# Designing a minibinder against a Paenibacillus DUF3221 domain-containing protein

Target sequence: MIAKKSLMWLPSLMLTMAMTACGSTTTIKTENGTAEVKKDGSEFTVNSKDGETTTFKSQDDNTFQIESNKNDGSGGKTTVKSSTEIPASFPKDIPLPDDAKTTGSIETNADGKESIIVTIHTDKELSELETMYKQYFKDNNVSNSMQMVQSGAILFSGELEGHMISISGSPSGDAAEGMDLSISWTENEAK

Starting binder sequence: NYRFYFYFPFRKKGKRYSAFAIANPDRAIIFIIEGKKIKYYEGKSFDNPRSFFLFFRSFLRRFLQ

Structure prediction before any mutation:
Amino acid sequence: MIAKKSLMWLPSLMLTMAMTACGSTTTIKTENGTAEVKKDGSEFTVNSKDGETTTFKSQDDNTFQIESNKNDGSGGKTTVKSSTEIPASFPKDIPLPDDAKTTGSIETNADGKESIIVTIHTDKELSELETMYKQYFKDNNVSNSMQMVQSGAILFSGELEGHMISISGSPSGDAAEGMDLSISWTENEAK
Amino acid sequence: NYRFYFYFPFRKKGKRYSAFAIANPDRAIIFIIEGKKIKYYEGKSFDNPRSFFLFFRSFLRRFLQ
Repeated sequence: MIAKKSLMWLPSLMLTMAMTACGSTTTIKTENGTAEVKKDGSEFTVNSKDGETTTFKSQDDNTFQIESNKNDGSGGKTTVKSSTEIPASFPKDIPLPDDAKTTGSIETNADGKESIIVTIHTDKELSELETMYKQYFKDNNVSNSMQMVQSGAILFSGELEGHMISISGSPSGDAAEGMDLSISWTENEAK
Repeated sequence: NYRFYFYFPFRKKGKRYSAFAIANPDRAIIFIIEGKKIKYYEGKSFDNPRSFFLFFRSFLRRFLQ
């Protein structure tokens, strides 16, 4: 619940990257530091006041990379890579609809902890997807599970084999039919 | 030390977008990507993945309006 603090994101959220002429970078002040923006929009680096540097790189219309490094000797490093294929390390026993078409993937490494997100499109209906993932969760004794089915959307989440597994789905947008699914497989870490 | 990641490709008025959200203990970041154009949003982090997911859905609904 966001009480009278509903504005806590507004003052620090508003950074829109400005596109400029090709060939050099433009520096923009942010609330937490500076951002350097490449003129063709292909690269974006944020240098925060606490010494963290985050670089975003666009490779084509549908892929990108993010790298974040802390400069304070803590060794914090996060990498994010998008792709059009399912990574080989994604568990093969997580079921996909038999008509699944992969629409993208994200592979992250944060200080040695791996996370994989795969997105797919399917023409299967929500009820069939619900039945399939309920059965999978039951068959594998997924612990600390949560299931939500509301207004055409689904969310299944829980813990399995030292990972958090999550399946979220919603109707495809625009004129597309079927459902779009996002499936995540994230190594657990203590809080 | 925790990490929450959500990725949501979507369409608005025929254009393709991607929303990618990441959080660590200190802050949360949302990227909205259209081709090579990027919008970057930063704010305070969340205690757990459920709270972040609900915020992310609400954020996207407002962006898509």

Every structure and ranking here is a computer prediction, and none is a laboratory measurement.

## The binder's helix and outer strands

The first variant gives the binder phenylalanine in place of Tyr7, leucine in place of Arg50 and leucine in place of Phe52. It ranks lower than the starting sequence, which remains the working design. Neither can be placed reliably on the target, so contacts offer no explanation.

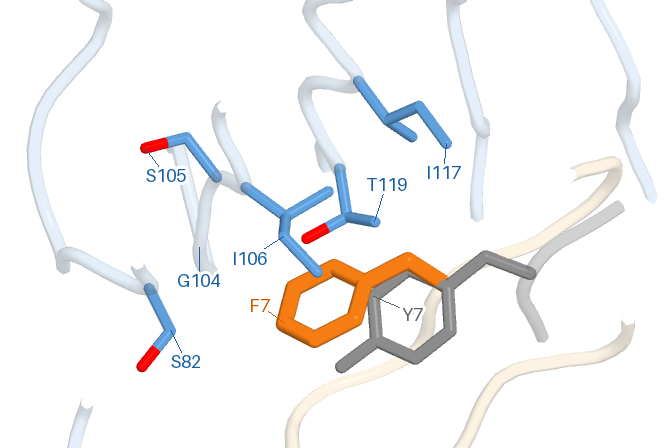
Phenylalanine in place of binder Tyr7 near target Ile106 and Ile117, with the old side chain gray, the new one orange and target residues blue. These views use one predicted model apiece and draw its polar contacts as dashes; the discussion ignores those that don't recur across predictions.

Phenylalanine in place of Tyr7, alone, leaves the ranking about level and is not kept. Removing this hydroxyl group does nothing to settle where the binder sits.

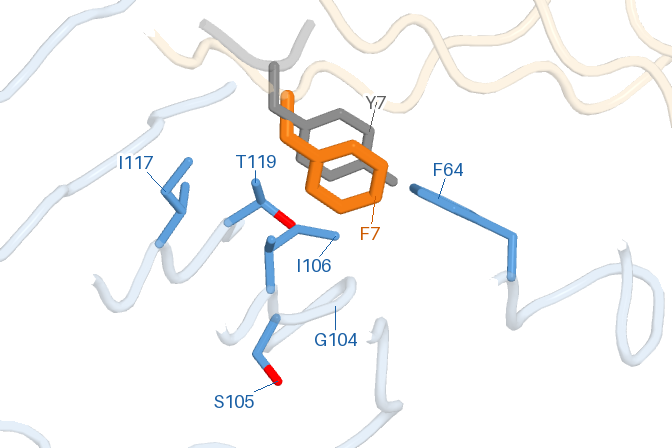
Phenylalanine in place of binder Tyr7, with target Phe64, Ile106 and Thr119.

With arginine in place of Gly35, leucine in place of Tyr40 and glutamate in place of Lys44, the binder ranks lower. These mutations alter its fourth strand and the flanking loops, but its position remains too uncertain to suggest a cause.

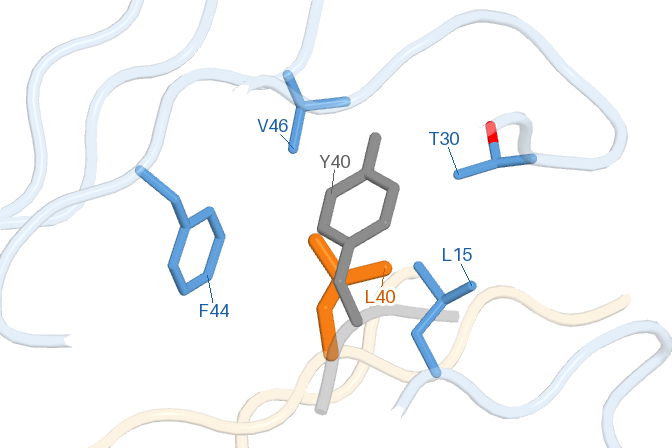
Leucine in place of binder Tyr40, with target Leu15, Phe44 and Val46.

Glutamine in place of Arg50 ranks about the same. Removing this positive charge from the helix yields no dependable placement, and the starting sequence stays.

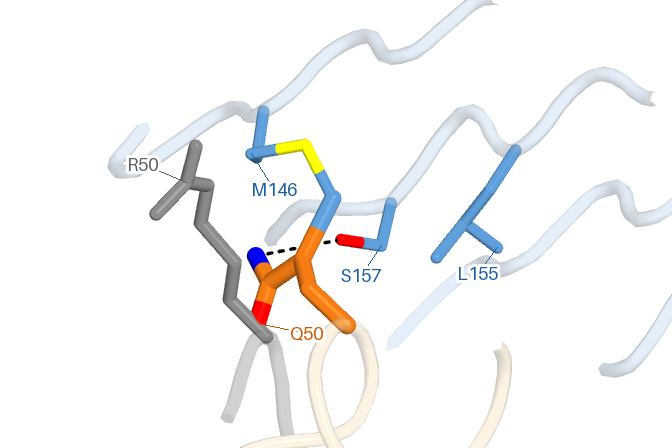
Glutamine in place of binder Arg50, with target Met146, Leu155 and Ser157.

The next variant combines glutamine in place of Tyr5, glutamine in place of Lys39 and glutamate in place of Pro49. It ranks far higher and becomes the working design, now with a defined interface. Gln5, on the first strand, hydrogen-bonds to target Thr108 and Ser115 and lies against Ile117. Glu49, in the helix, rests on target Leu155 and hydrogen-bonds to Ser157 and Ser166. Gln39 only grazes target Met14, Leu15 and Thr16. Long polar side chains plausibly suit surfaces that mix hydroxyl and hydrophobic groups, though no single mutation can be credited.

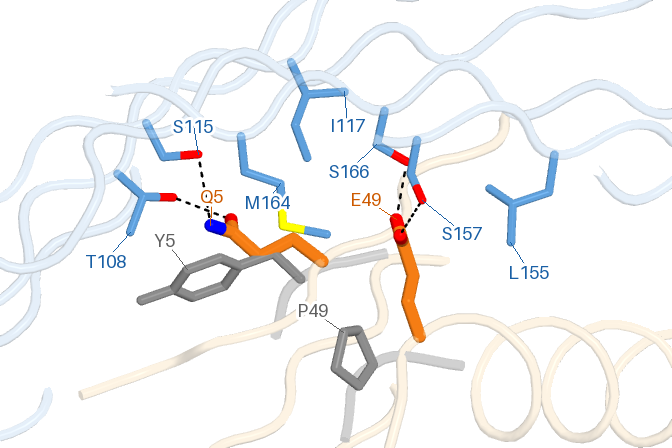
Glutamine in place of binder Tyr5 and glutamate in place of Pro49, with target Thr108, Ser115, Ser157 and Ser166.

## The binder's sheet and loops

Tryptophan in place of Phe6, asparagine in place of Phe20 and tryptophan in place of Phe46 together rank far lower, and the model can no longer place the binder reliably. Previously, Phe6 touched target Ser168, Phe46 touched Trp9, and Phe20 sat among Phe64, Ile66, Val80 and Ile106. A small polar side chain probably suits that hydrophobic patch poorly, and the larger rings may also crowd their sites.

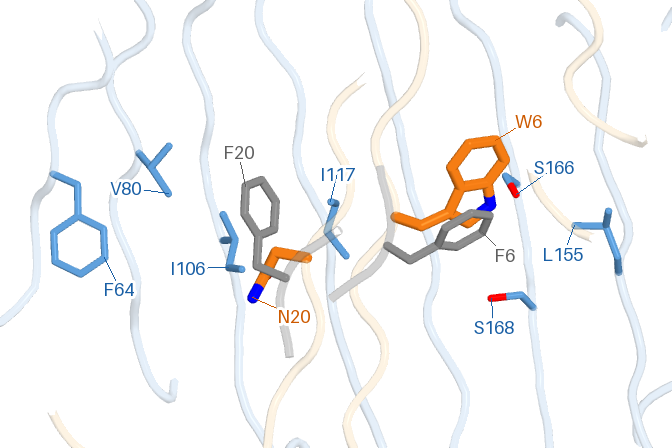
Asparagine in place of binder Phe20 and tryptophan in place of Phe6, with target Phe64, Val80, Ile106 and Ser168.

A variant with aspartate in place of Lys36 and serine in place of Glu42 ranks lower. Ser42 preserves the hydrogen bond to target Asn32, but Asp36 loses the loop's salt bridge to target Asp60 and merely brushes Gly41. Reversing the charge near an acidic partner is the likelier cost.

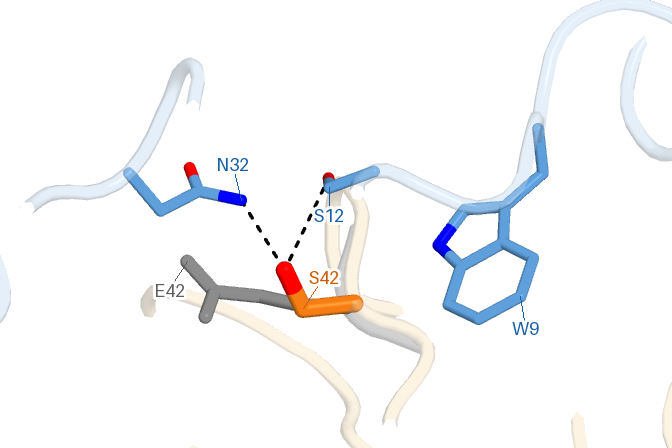
Serine in place of binder Glu42, with target Trp9, Ser12 and Asn32.

Arginine in place of Ser18 and phenylalanine in place of Gly43 rank higher, and both enter the working design. Ser18, on the second strand, had no lasting contact, whereas arginine reaches the backbone of target Asp61 and Asn62 to form hydrogen bonds. Gly43 only skimmed target Met8 and Trp9, while phenylalanine lies against Leu10 and Pro11. Either longer side chain may help by spanning a gap, although neighboring contacts also shift, particularly around target Trp9.

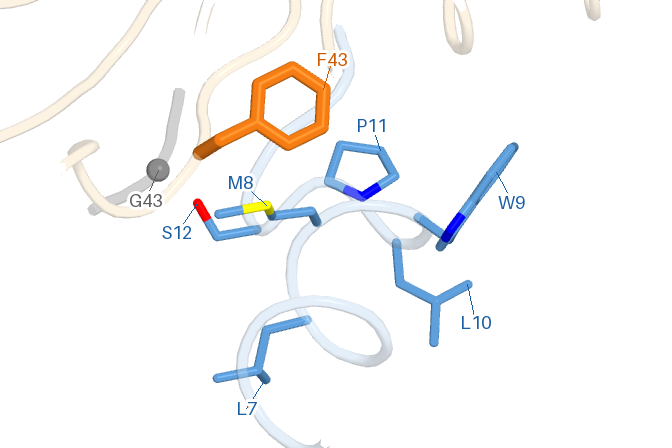
Phenylalanine in place of binder Gly43, with target Trp9, Leu10 and Pro11.

The ranking falls far lower with arginine in place of Gln5 and serine in place of Phe31. Arg5 loses the hydrogen bonds to target Thr108 and Ser115. Phe31, on the third strand, covered target Phe56 and Ile66, but serine hardly reaches Phe56. Both the polar fit and the hydrophobic cover probably matter, though their effects cannot be separated.

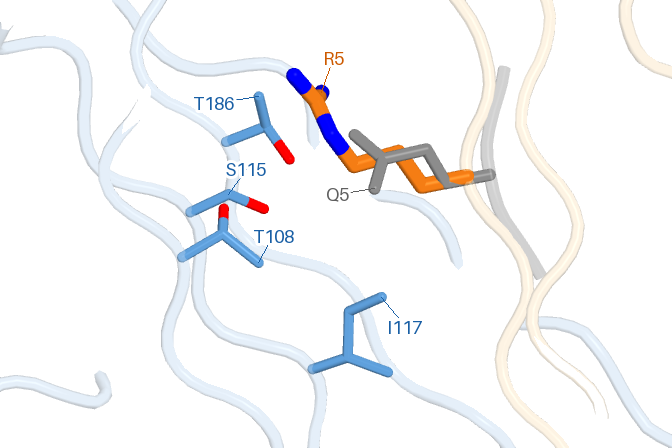
Arginine in place of binder Gln5, with target Thr108, Ser115 and Ile117.

Valine in place of Gly35, proline in place of Lys36 and asparagine in place of Glu49 also rank far lower. Val35 gains contact with target Ser58 and Asp61, but Pro36 loses Asp60, and both may constrain the loop. Asn49, shorter than glutamate and uncharged, gives up the hydrogen bonds to target Ser157 and Ser166, which suggests that reach or charge matters there.

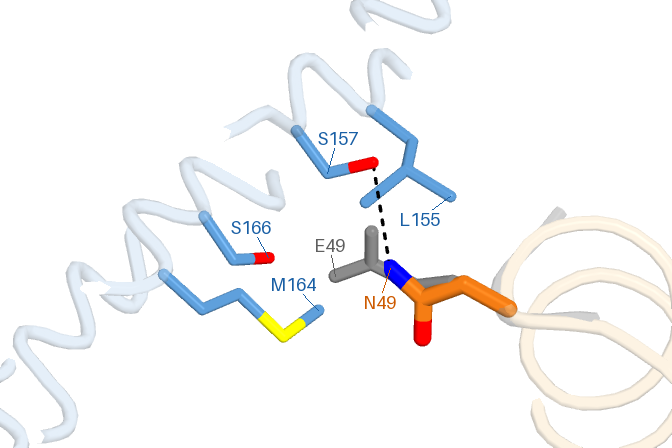
Asparagine in place of binder Glu49, with target Leu155, Ser157 and Ser166.

## The binder's ends and fourth strand

Phenylalanine in place of Tyr2 ranks higher and joins the working design. The tyrosine lay against target Thr78. The phenylalanine occupies a different site, among target Thr108, Ala110, Ser115 and Thr186, and its backbone hydrogen-bonds to Lys113. This mutation stands alone, so the gain belongs to it. Without a hydroxyl to satisfy, the ring may settle more easily among these small side chains.

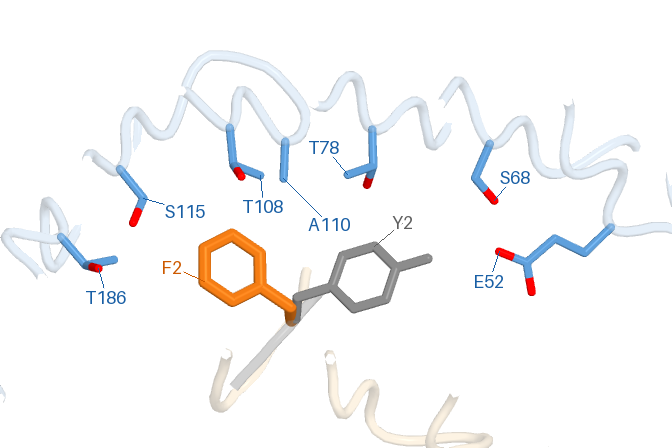
Phenylalanine in place of binder Tyr2, with target Thr78, Thr108, Ala110 and Thr186.

Combining phenylalanine in place of Tyr7, lysine in place of Arg27 and tyrosine in place of Phe63 ranks lower. Phe7 retains the contacts with target Phe64, Ile106, Ile117 and Thr119, and position 63 makes no lasting contact either way. Lys27 keeps its links to target Ser48 and Glu52 but loses a salt bridge to Asp50. These small differences do not clearly explain the drop.

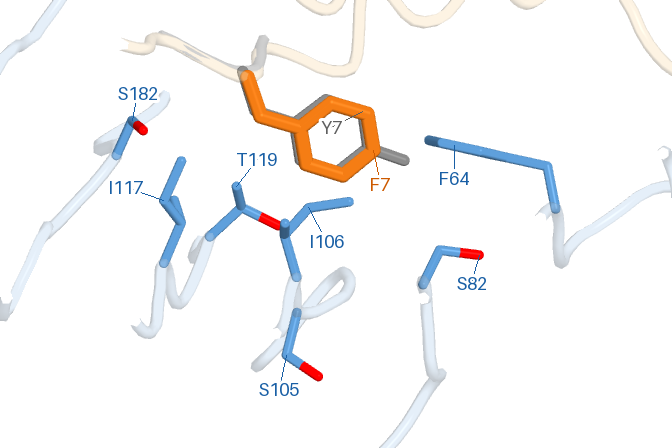
Phenylalanine in place of binder Tyr7, with target Phe64, Ile117 and Ser182.

With glycine in place of Ile38 and glutamate in place of Arg62, the variant ranks far lower and has no reliable placement. Ile38 paired its backbone with target Met17 and set its side chain against Met19, Phe44 and Phe56. Arg62, in the helix, lay against target Ser6 and Trp9. Glycine removes a hydrophobic anchor and favors strands poorly, so it may loosen the pairing, though the charge reversal could contribute.

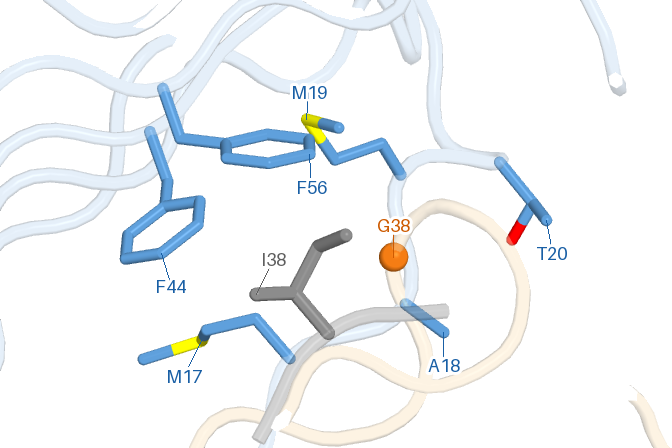
Glycine in place of binder Ile38, overlaid on the earlier design's pose, with target Met17, Met19, Phe44 and Phe56.

Arginine in place of Phe2 with glutamine in place of Arg50 ranks lower. Gln50 keeps contact with target Met148 and adds Met146, but Arg2 holds none of the ring's contacts. The fourth strand also loses its backbone bond to target Met17. The likelier cause is that a flexible, charged side chain fits the ring's site poorly.

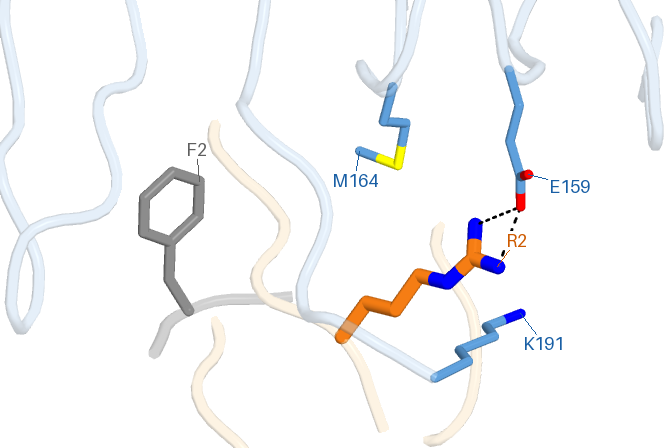
Arginine in place of binder Phe2, with the old binder overlaid on the new pose, near target Glu159, Met164 and Lys191.

## The binder's strands and helix surface

Lysine in place of Arg27 and leucine in place of Arg57 leave the ranking essentially unchanged and are not adopted. Lys27 again loses target Asp50. Leu57 gives up a hydrogen bond to target Ser170 and most contact with Ala153. These interactions appear dispensable, or are offset by new ones, such as binder Leu54 meeting target Gln150.

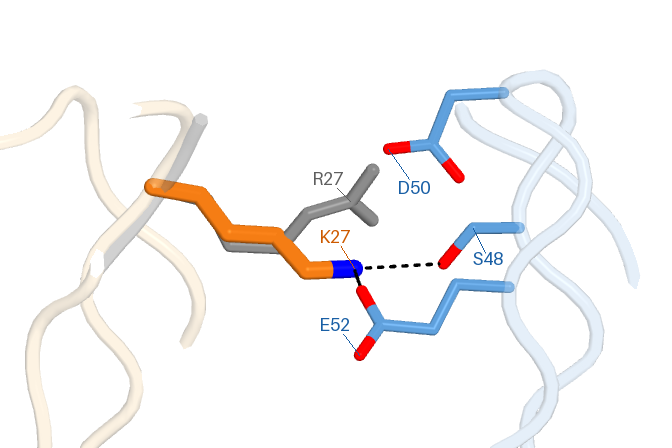
Lysine in place of binder Arg27, with target Ser48, Asp50 and Glu52.

On its own, tyrosine in place of Phe63 ranks level with the working design, which stands. Neither ring makes lasting contact with the target from this end of the helix, so the hydroxyl probably has little to offer.

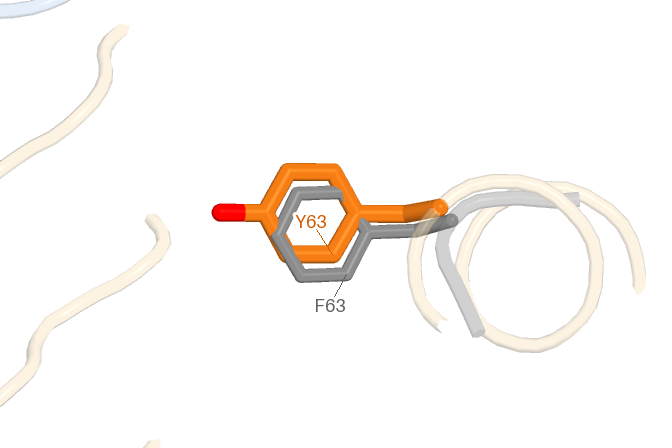
Tyrosine in place of binder Phe63, with no target residue near enough to draw.

Phenylalanine in place of Tyr7 with lysine in place of Ile29 also ranks about the same and is set aside. Phe7 again preserves its contacts, including a backbone hydrogen bond to target Ser182. Ile29 had no persistent partner, while lysine forms a salt bridge to target Glu52 and hydrogen bonds to Thr54 and Ser68. However, the fourth strand loses backbone bonds to target Leu13 and Met17, which may cancel the benefit.

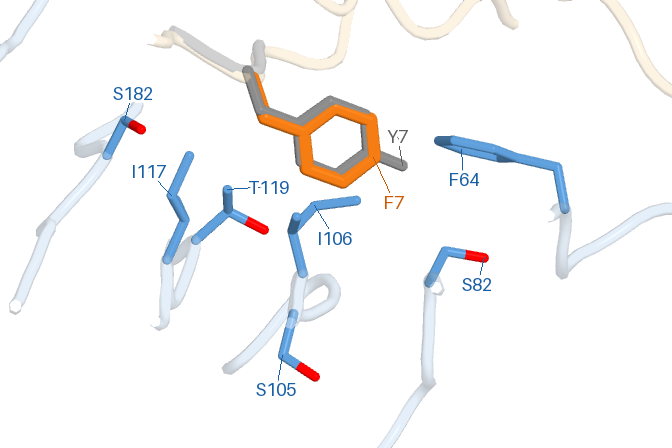
Phenylalanine in place of binder Tyr7, with target Ile106, Thr119 and Ser182.

A variant carrying phenylalanine in place of Tyr7, glycine in place of Ile38 and glutamine in place of Arg50 ranks far lower. Phe7 and Gln50 retain their predecessors' contacts. Gly38 loses the backbone bond to target Met17 and scarcely meets Phe44 and Phe56. Both variants containing this glycine fall steeply, making it the leading suspect, although it is never tested alone.

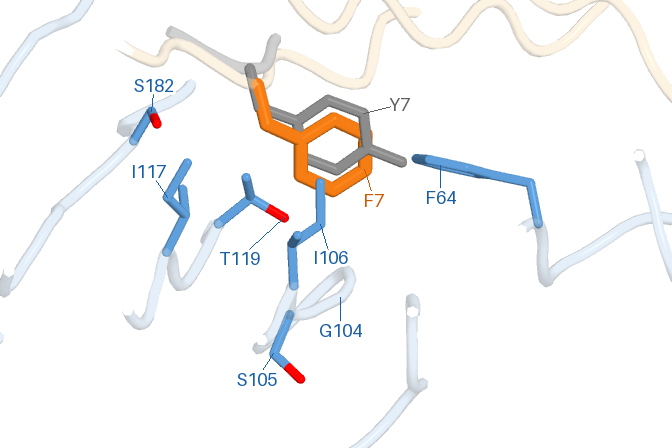
Phenylalanine in place of binder Tyr7, with target Phe64, Ile106 and Ile117.

## The whole interface

The best design ranks far higher than the start and has a confidently predicted interface. It carries the mutations to Phe2, Gln5, Arg18, Gln39, Phe43 and Glu49.

Final binder sequence: NFRFQFYFPFRKKGKRYRAFAIANPDRAIIFIIEGKKIQYYEFKSFDNERSFFLFFRSFLRRFLQ

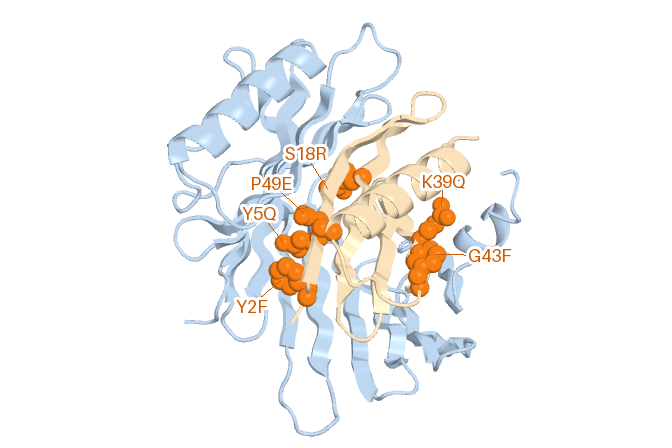
The final complex, with the target pale blue, the binder pale orange and side chains that differ from the start shown as orange spheres.

The predictions favor a binder whose fourth strand pairs, through Ile38, Tyr40 and Glu42, with the target's backbone between Ser12 and Met17. Large hydrophobic side chains at binder positions 7, 20, 31 and 38 cover the target's surface around Phe44, Phe56, Phe64, Ile66 and Ile106. Phenylalanine is preferred at position 2, beside target Ala110, and suits position 43, beside Leu10 and Pro11. In the helix, Phe53 rests on target Met148 and Leu155.

The favored polar side chains have enough reach to meet their partners: binder Gln5 with target Thr108 and Ser115, Glu49 with Ser157 and Ser166, and Arg18 with the backbone of Asp61 and Asn62. Binder positions 27, 57 and 63 appear more tolerant.

Judging mostly from combined mutations, the predictions disfavor glycine at binder position 38, small polar residues at 20 or 31, arginine at 2 or 5, asparagine at 49, and aspartate or proline at 36. They also give no advantage to added side-chain bonds when these come with a loss of backbone pairing along the fourth strand.